# Fitting a minibinder to a leucine-binding protein domain

How does a small protein hold a surface that mixes oily patches with charged and polar groups? Covering nonpolar atoms is generally favorable, but a polar group taken out of water needs a new partner. This site, on a leucine-binding protein domain-containing protein from Pseudomonadota, poses that problem across several helices and loops.

Target sequence: MRFHPSRLLVHATIALSSFSLVMSSVHAAEPVSIGFFSHLSGNFAEYGASFKNAVELYIDKINAQGGVEGRPVKVIVEDDRNSPQEAATVARKIVATPGVVLAIGSWSTTASLAAAPIFTEARIPQISPTASHPDFTKQSPYQFRQNNTDDILAQYNADTIHKKLKARTVVIPYSQDDWGVYTGKATAAAIEKDGGKVLLLESVVPNSKDFRPLVSKIKALKPEGVFLALPYQEASIFIQQLHQAGVDIPVGGGIPLTSPKFIELAGKTADGVVLHSIFFAGDPSKKVFVDEYKAKYGRVPDQFAALAYDAAGVGVEAIRRVIKSGKPLTGQAVRDELANGPAYKGVTGVTKYDNGNVKKEPTFITVRKGELQLF

Starting binder, 67 residues: EEFTKKEARRILRRAGLEAWQAYVVVFLFFARYIGYDADELTREELREFREFAREWVRNGGDDEVFI

Predicted starting complex, target first:
Amino acid sequence: MRFHPSRLLVHATIALSSFSLVMSSVHAAEPVSIGFFSHLSGNFAEYGASFKNAVELYIDKINAQGGVEGRPVKVIVEDDRNSPQEAATVARKIVATPGVVLAIGSWSTTASLAAAPIFTEARIPQISPTASHPDFTKQSPYQFRQNNTDDILAQYNADTIHKKLKARTVVIPYSQDDWGVYTGKATAAAIEKDGGKVLLLESVVPNSKDFRPLVSKIKALKPEGVFLALPYQEASIFIQQLHQAGVDIPVGGGIPLTSPKFIELAGKTADGVVLHSIFFAGDPSKKVFVDEYKAKYGRVPDQFAALAYDAAGVGVEAIRRVIKSGKPLTGQAVRDELANGPAYKGVTGVTKYDNGNVKKEPTFITVRKGELQLF
Amino acid sequence: EEFTKKEARRILRRAGLEAWQAYVVVFLFFARYIGYDADELTREELREFREFAREWVRNGGDDEVFI
């Protein structure tokens, strides 16, 4: 005979109330919002995919570990189509999204600069993984980069020629765009400053597929080396045609050729090309990142993936320090932590910002048997 | 008189360009025609710069770019 139905109801009410308090505490954590923008469609979209993959990998790992100080991280993903107009459009969308305190993007200096005044006005820090022109970080205190500037890279390009290929005379094909014109000229200047001679500095129209006239000039000039200031598509076609013509001259290249797509497209003809990178996948200290990225995306991460991974890492850790300090989580507070916070040890070396810039030492690498290896 | 990158952007803003356009046009003109280390335009270069800006806007202002 049940005489105390009210006692059973009271115990169930207490248990539900206790469970509700525990569940309310778990669900009270407010998300941390980060913008991400890059070229996810159009020409060179593989670079943007490398960025997105790496940011996603980092953020998913953080969220699987319970988020940042118990708060899940939400990433607002936007495609800027490698267009400065689209970069401005997506930047406006990101800054209008409530709770965004950081943006990662973009890939090019031009797209990153188009977004810069929008993030500056909103007082939201912007970390470009790869915007290499010094002007990007000269706009305001809200711009940061993960990569070396073009002038630092130009010296490493010259070191490729002089120190690794041991060449004094060089031909430099360069892409007829803002990056290629600058990289070609700055690399040529650095080579000549170091006592070398640039026999030919030749512009290449983007999407060119016939390099036979250029190969003919190279055969006639007989340079000791060739430095490719080209994206991976044109570089792969060029090196195939160089080899088809029987030209056996050492080849060096810029950062775009560290993409796995260069080796995929060039095949065997990529063997022996010398590059430099602030990320080497064969480094045992990078194994966790390399294995996780490869397991999820089916390829070895390149320097671009590594730079984007570190942009996410340094950004998340700055956000963590703001939350732990008890200050309100704002774009301004995150910017101050990026600018003034401790060094970040990542897969691309150490990030310690100096007016939004870094200086990272390179590793020289070469293609052997279709893979990047230590030079 | 010489004109800084900031002054050049201000000139474009007064001409009706948006902030993002002013940043892109100044960057492209300096990178293509003035030089890496240059921070200023001469008065003659400013005339060329204004012409470049008009042409850039007329062509749709949507250059493909590489890092």
């Amino acid at each position: 005979m049940r005489f105390h139905p009210s006692r059973l109801l009271v115990h169930a009410t207490i248990a539900l109330s206790s469970f509700s308090l525990v569940m309310s505490s778990v669900h009270a954590a407010e998300p941390v919002s980060i913008g991400f923008f890059s070229h996810l469609s159009g020409n060179f979209a593989e670079y943007g995919a490398s960025f997105k993959n790496a940011v996603e990998l980092y953020i998913d790992k953080i969220n699987a570990q319970g988020g940042v100080e118990g708060r899940p991280v939400k990433v607002i993903v936007e495609d800027d189509r490698n267009s400065p107009q689209e970069a401005a459009t997506v930047a406006r969308k990101i800054v209008a999204t409530p709770g965004v305190v950081l943006a990662i993007g973009s890939w090019s200096t031009t797209a990153s600069l188009a977004a810069a005044p929008i993030f500056t006005e909103a007082r939201i820090p912007q970390i470009s993984p790869t915007a290499s022109h010094p002007d990007f970080t000269k706009q305001s205190p809200y711009q940061f980069r993960q990569n070396n500037t073009d002038d630092i890279l130009a010296q490493y390009n010259a070191d490729t020629i002089h120190k690794k290929l041991k060449a004094r005379t060089v031909v430099i094909p360069y892409s007829q765009d803002d990056w290629g014109v600058y990289t070609g000229k700055a690399t040529a200047a650095a080579i000549e400053k170091d006592g070398g001679k640039v026999l030919l500095l030749e512009s290449v129209v983007p999407n060119s597929k016939d390099f036979r006239p250029l190969v003919s000039k190279i055969k006639a000039l007989k340079p000791e080396g060739v430095f490719l200031a080209l994206p991976y598509q044109e570089a792969s076609i060029f090196i195939q045609q160089l080899h088809q013509a029987g030209v056996d001259i050492p080849v060096g290249g810029g950062i775009p050729l560290t993409s796995p797509k260069f080796i995929e497209l060039a095949g065997k003809t990529a063997d022996g090309v010398v590059l430099h990178s602030i990320f080497f996948a064969g480094d045992p200290s990078k194994k966790v990142f390399v294995d996780e990225y490869k397991a999820k995306y089916g390829r070895v991460p390149d320097q671009f993936a590594a730079l984007a991974y570190d942009a996410a890492g340094v950004g998340v850790e700055a956000i963590r320090r703001v939350i732990k300090s008890g200050k309100p989580l704002t774009g301004q507070a995150v910017r101050d932590e990026l600018a003034n916070g401790p060094a970040y040890k990542g897969v691309t070396g150490v990030t310690k910002y100096d007016n939004g810039n870094v200086k990272k030492e390179p590793t020289f690498i070469t293609v052997r048997k279709g893979e990047l290896q230590l030079f | 008189e010489e004109f800084t990158k900031k002054e050049a952007r201000r000139i474009l803003r007064r001409a009706g360009l948006e902030a993002w356009q002013a940043y892109v046009v100044v960057f492209l003109f300096f990178a293509r025609y003035i030089g890496y280390d240059a921070d200023e335009l001469t008065r003659e270069e400013l005339r060329e710069f204004r012409e470049f800006a008009r042409e850039w806007v007329r062509n749709g202002g949507d250059d493909e770019v590489f890092i």

Each variant makes one swap in the binder and is compared with the best design so far. All structures and effects come from computation, with none measured by experiment.

## 1. What does F3Y do near the binder's N-terminus?

F3Y is predicted to be neutral. Neither ring makes steady contact with the target, so the added hydroxyl has no evident partner there. Some contacts shift in the binder's C-terminal tail without changing the ranking, and F3 stays.

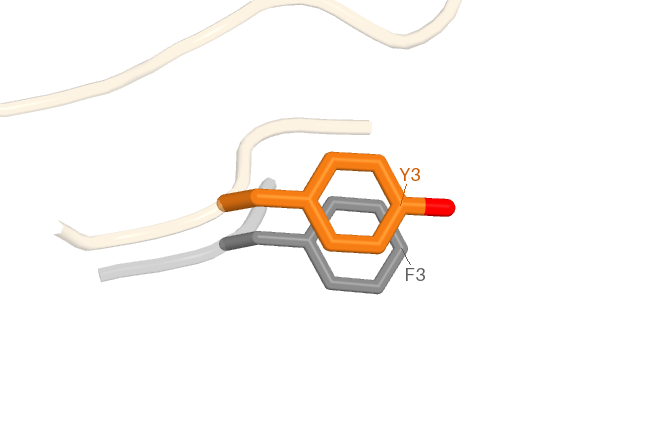
F3Y, with the old side chain gray and the new one orange; target residues, blue in these close-ups, are too distant to appear here. These views use one predicted model apiece and draw its polar contacts as dashes; the text goes by what most predictions agree on, which may be fewer bonds.

## 2. How does G61H affect a binder loop?

G61H ranks about level with the starting design. Glycine has no steady target contact, while histidine lies against the target's Q85 and hydrogen-bonds to it. The backbone of binder V65 loses its hydrogen bond to target N82, which may offset the gain. G61 is retained.

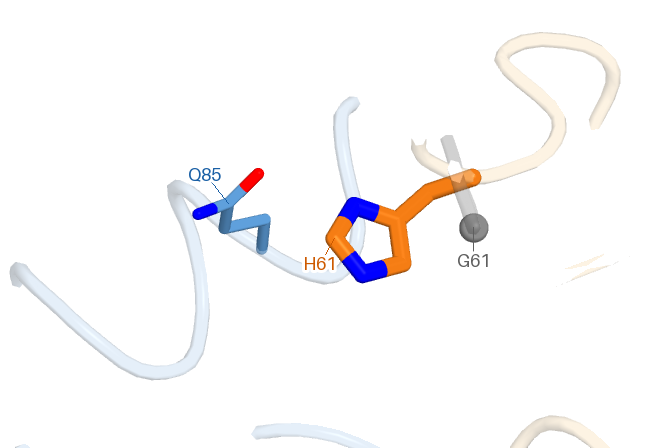
G61H beside target Q85.

## 3. What happens with E18I?

E18I ranks far lower and is dropped. In the loop before the binder's second helix, E18 forms a salt bridge with the target's R92. Isoleucine cannot pair with that charge, and the variant has no reliably modelled position on the target. The bridge probably helps anchor the binder.

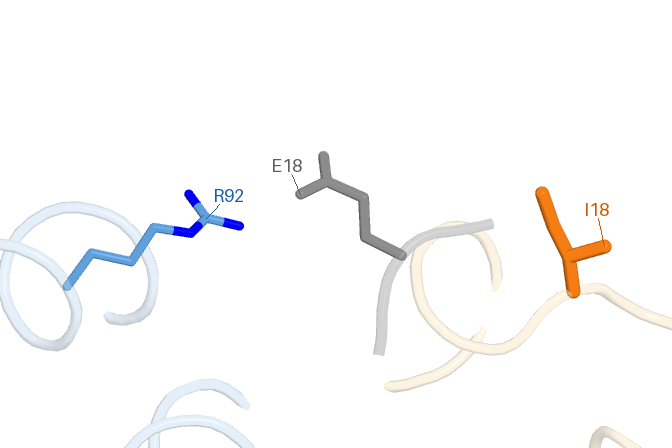
E18I and target R92, with the variant laid onto the earlier design's pose.

## 4. How does I67T play out at the binder's C-terminus?

Predicted affinity is essentially unchanged with I67T. Isoleucine rests against the target's S108 and W179, whereas the smaller, more polar threonine keeps no steady contact. That packing appears dispensable, though the best design so far keeps I67.

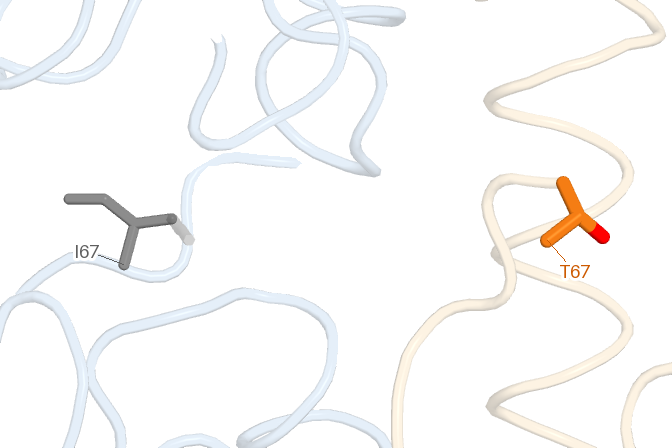
I67T, with the old binder laid onto the new pose and no target residue near enough to draw.

## 5. What does V65L change in the binder's tail?

V65L is predicted to be neutral. Both residues touch the target's T110 and make a backbone hydrogen bond to its N82. The longer leucine also reaches target S83, P84, S108 and A111, while binder K5 stops packing against target D135. Broader contact brings no net gain, so V65 remains.

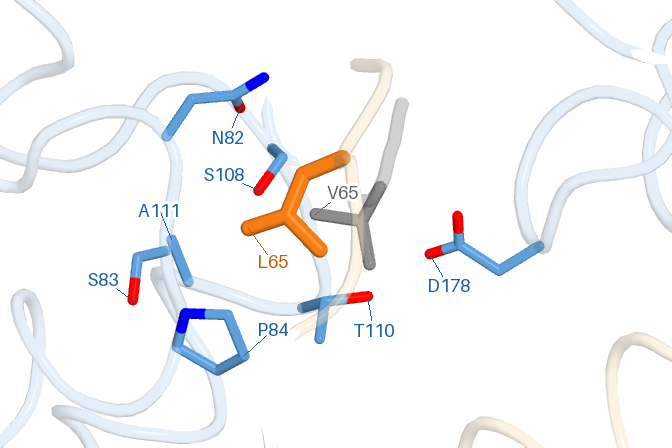
V65L among target N82, S83, P84, S108, T110, A111 and D178.

## 6. What comes of L28R in the binder's second helix?

L28R is predicted to strengthen binding and becomes the best design so far. Leucine only grazes the target's T110 and D178. Arginine lies against D178 and forms a salt bridge with it, so the likely benefit is a positive partner for a carboxylate that had a hydrocarbon neighbor. Binder R32 also gains contacts with target D177 and K185, and binder D62 with target Q85.

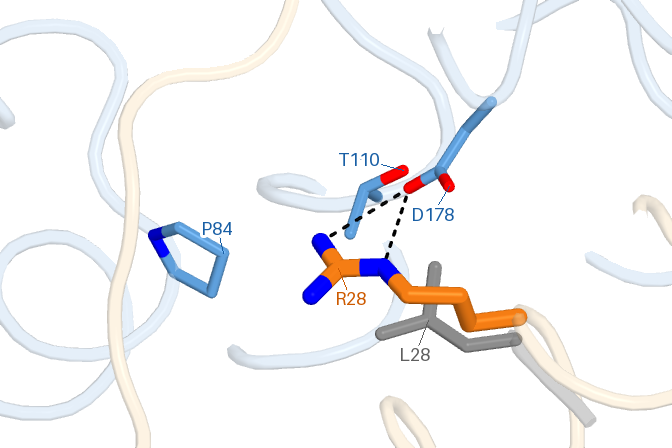
L28R with target P84, T110 and D178.

## 7. How does Y36V compare?

Y36V ranks about the same as the L28R design. From a binder loop, tyrosine spreads across the target's Y182, K185, A186 and A189. Valine covers only Y182 and A186, but adds a backbone hydrogen bond to Y182, which binder A31 now touches too. These gains may compensate for the smaller side chain. The swap is not carried forward.

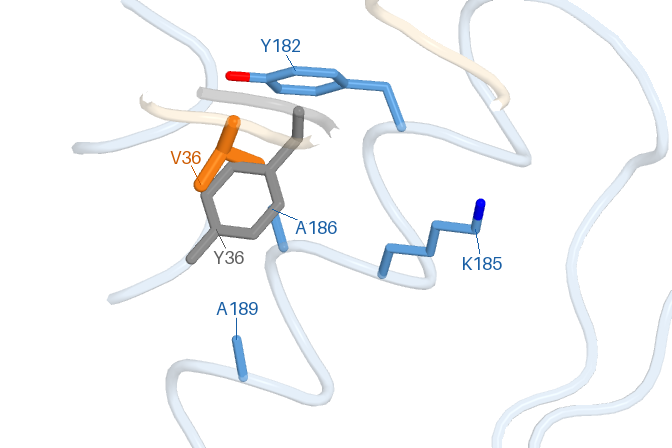
Y36V facing target Y182, K185, A186 and A189.

## 8. What is the effect of E64R in the binder's tail?

With E64R, predicted affinity is much lower. Glutamate hydrogen-bonds to the target's N43, while arginine finds no steady contact, and binder R32 and Y36 lose contacts as well. The missing hydrogen bond is a plausible cause, perhaps compounded by placing a positive charge near target R81. E64 stays.

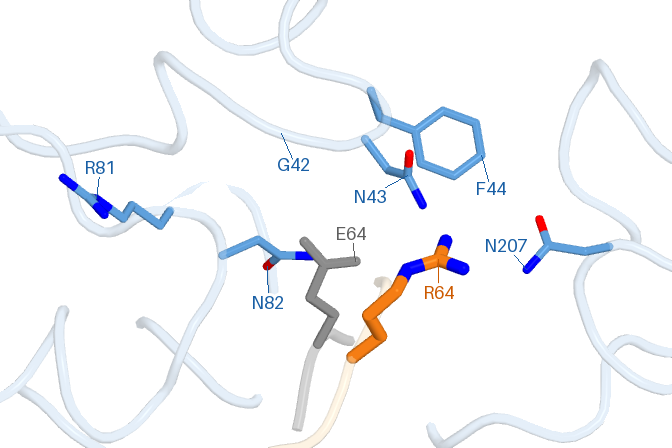
E64R near target G42, N43, F44, R81 and N82.

## 9. Does I34L make a difference?

I34L ranks higher and joins L28R in the best design so far. Isoleucine at this binder loop position has no steady target contact. With leucine, the backbone hydrogen-bonds to the target's K185, although binder V65 stops packing against target N82. Leucine branches farther from the main chain, which may let the loop settle into a shape that suits the new bond.

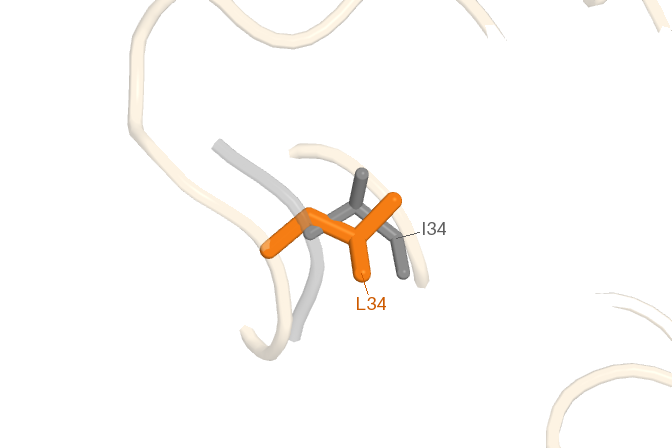
I34L, with no target residue close enough to be drawn.

## 10. What follows from R32Y in the second helix?

R32Y is predicted to be deleterious and is set aside. Arginine lies along the target's D177, D178 and V181, with a salt bridge to D178 and a backbone hydrogen bond to K185. Tyrosine still touches V181 and hydrogen-bonds to D178, but cannot supply the charge this acidic patch seems to favor. Losses elsewhere, including the bond from binder E64 to target N43, may contribute.

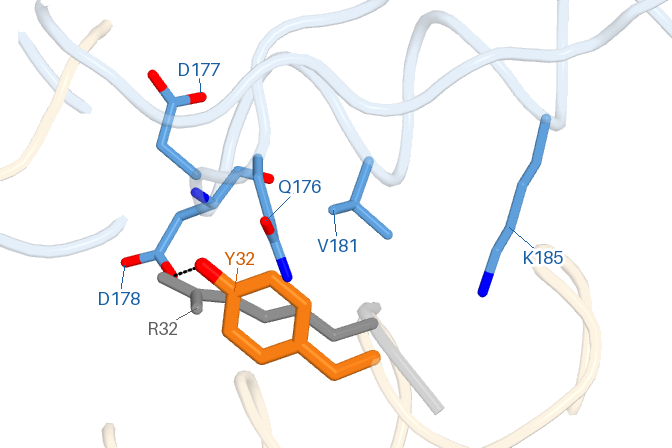
R32Y with target Q176, D177, D178, V181 and K185.

## 11. How does the binder respond to Y23A?

Y23A leaves predicted binding about where it was. Tyrosine extends from the second helix onto the target's L113, P117 and Q139, while alanine merely brushes L113 and Q139. The contacts do not explain why removing the ring costs so little. Y23 is kept.

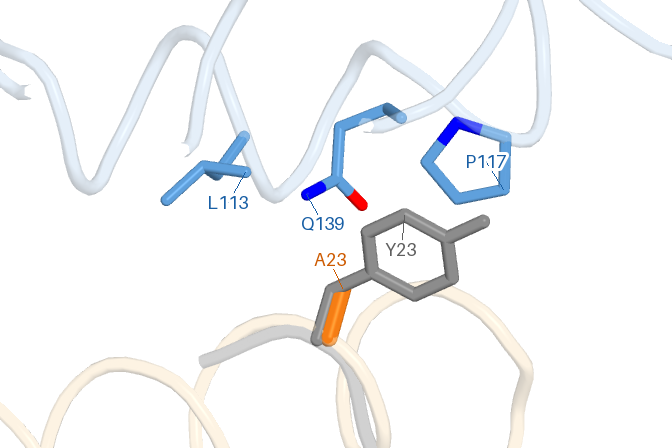
Y23A opposite target L113, P117 and Q139.

## 12. What does Y36V do once L34 is present?

Here Y36V is predicted to weaken binding, so tyrosine stays. Valine touches the target's Y182, K185 and A186 but again misses A189. This time it makes no backbone hydrogen bond to Y182, which may leave the lost packing uncompensated. A swap that is neutral in one design can be costly in a close relative.

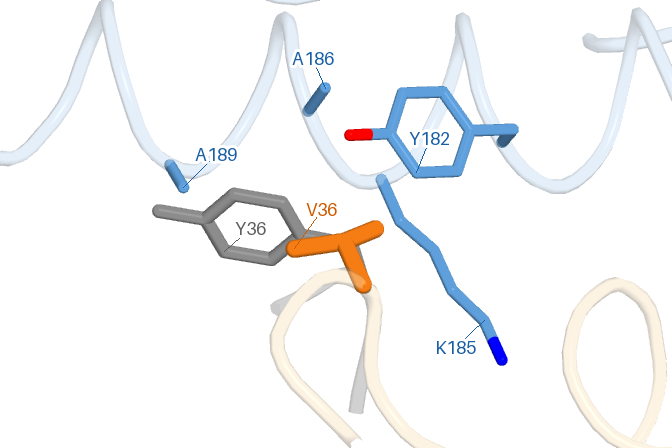
Y36V in the L34 design, with target Y182, K185, A186 and A189.

## 13. Where does E64S rank?

E64S ranks lower and is not adopted. The short serine loses the hydrogen bond to the target's N43 and hardly reaches its N82. Binder D62 and V65 also lose hydrogen bonds, to target Q85 and N82 respectively. Since both serine and arginine fall short, glutamate's reach and negative charge probably help position the tail.

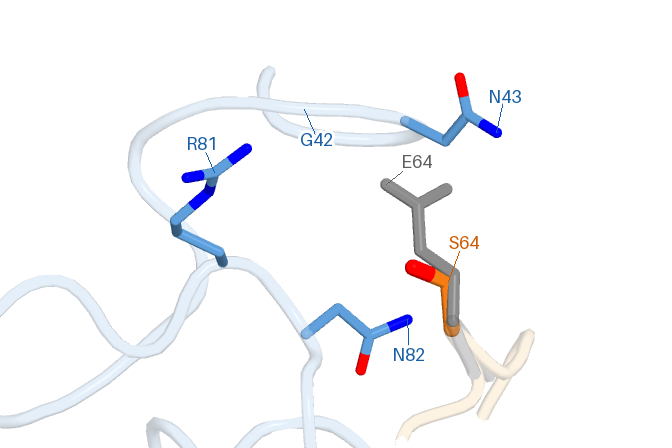
E64S near target G42, N43, R81 and N82.

## 14. How does G61H fare alongside R28 and L34?

G61H is again predicted to be neutral. Histidine now only skims the target's Q85, and binder D62 loses its hydrogen bond to that residue's backbone. A side chain here offers no net advantage in either design, and glycine remains.

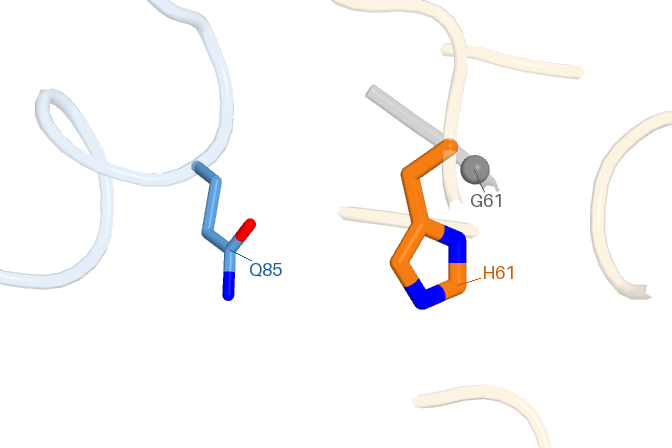
G61H in the R28 and L34 design, with target Q85.

## 15. What does W20Y do in the second helix?

Predicted affinity is far lower with W20Y. Tryptophan covers a largely nonpolar patch formed by the target's P84, Q85, A88 and A114. With tyrosine, no dependable bound arrangement emerges. The smaller ring and its hydroxyl probably fit this patch less well than the broad indole, and W20 is retained.

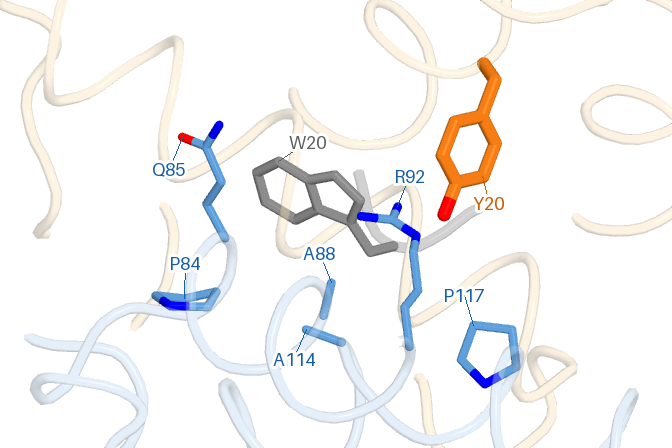
W20Y laid onto the earlier design's pose, with target P84, Q85, A88, R92, A114 and P117.

## What does this target want from a binder?

The best design overall carries L28R and I34L. It ranks higher than the start, and its interface is predicted with confidence.

Final sequence: EEFTKKEARRILRRAGLEAWQAYVVVFRFFARYLGYDADELTREELREFREFAREWVRNGGDDEVFI

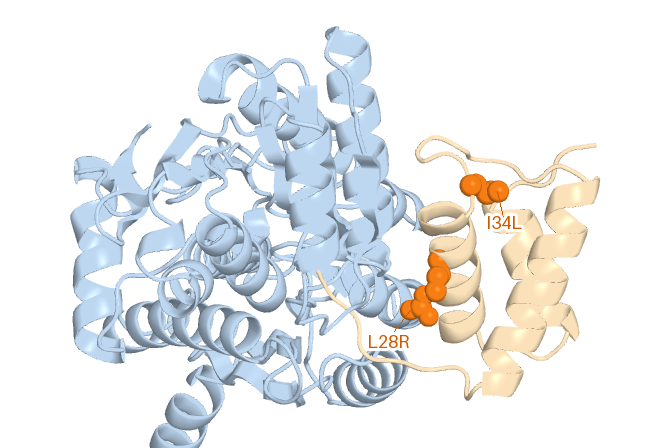
The final complex, with the target pale blue, the binder pale orange and the side chains that differ from the start as orange spheres.

The predictions favor tryptophan at binder position 20, over the target's P84, A88 and A114, with well-matched charges elsewhere. These are glutamate at binder position 18 for target R92, arginines at 28 and 32 for target D178, and glutamate at 64 for target N43. In the binder loop beside target Y182 and K185, they favor leucine at 34 together with tyrosine at 36.

Binder F27 sits against target T109, T110, L113 and H133, and binder F66 against an aromatic cluster of target F44, W107 and W179, but neither is tested by a swap. Binder positions 3, 23, 61, 65 and 67 tolerate the swaps tried.

The modelled results argue against shrinking W20, removing or reversing the charges at these key positions, and assuming that extra contact alone will improve a design.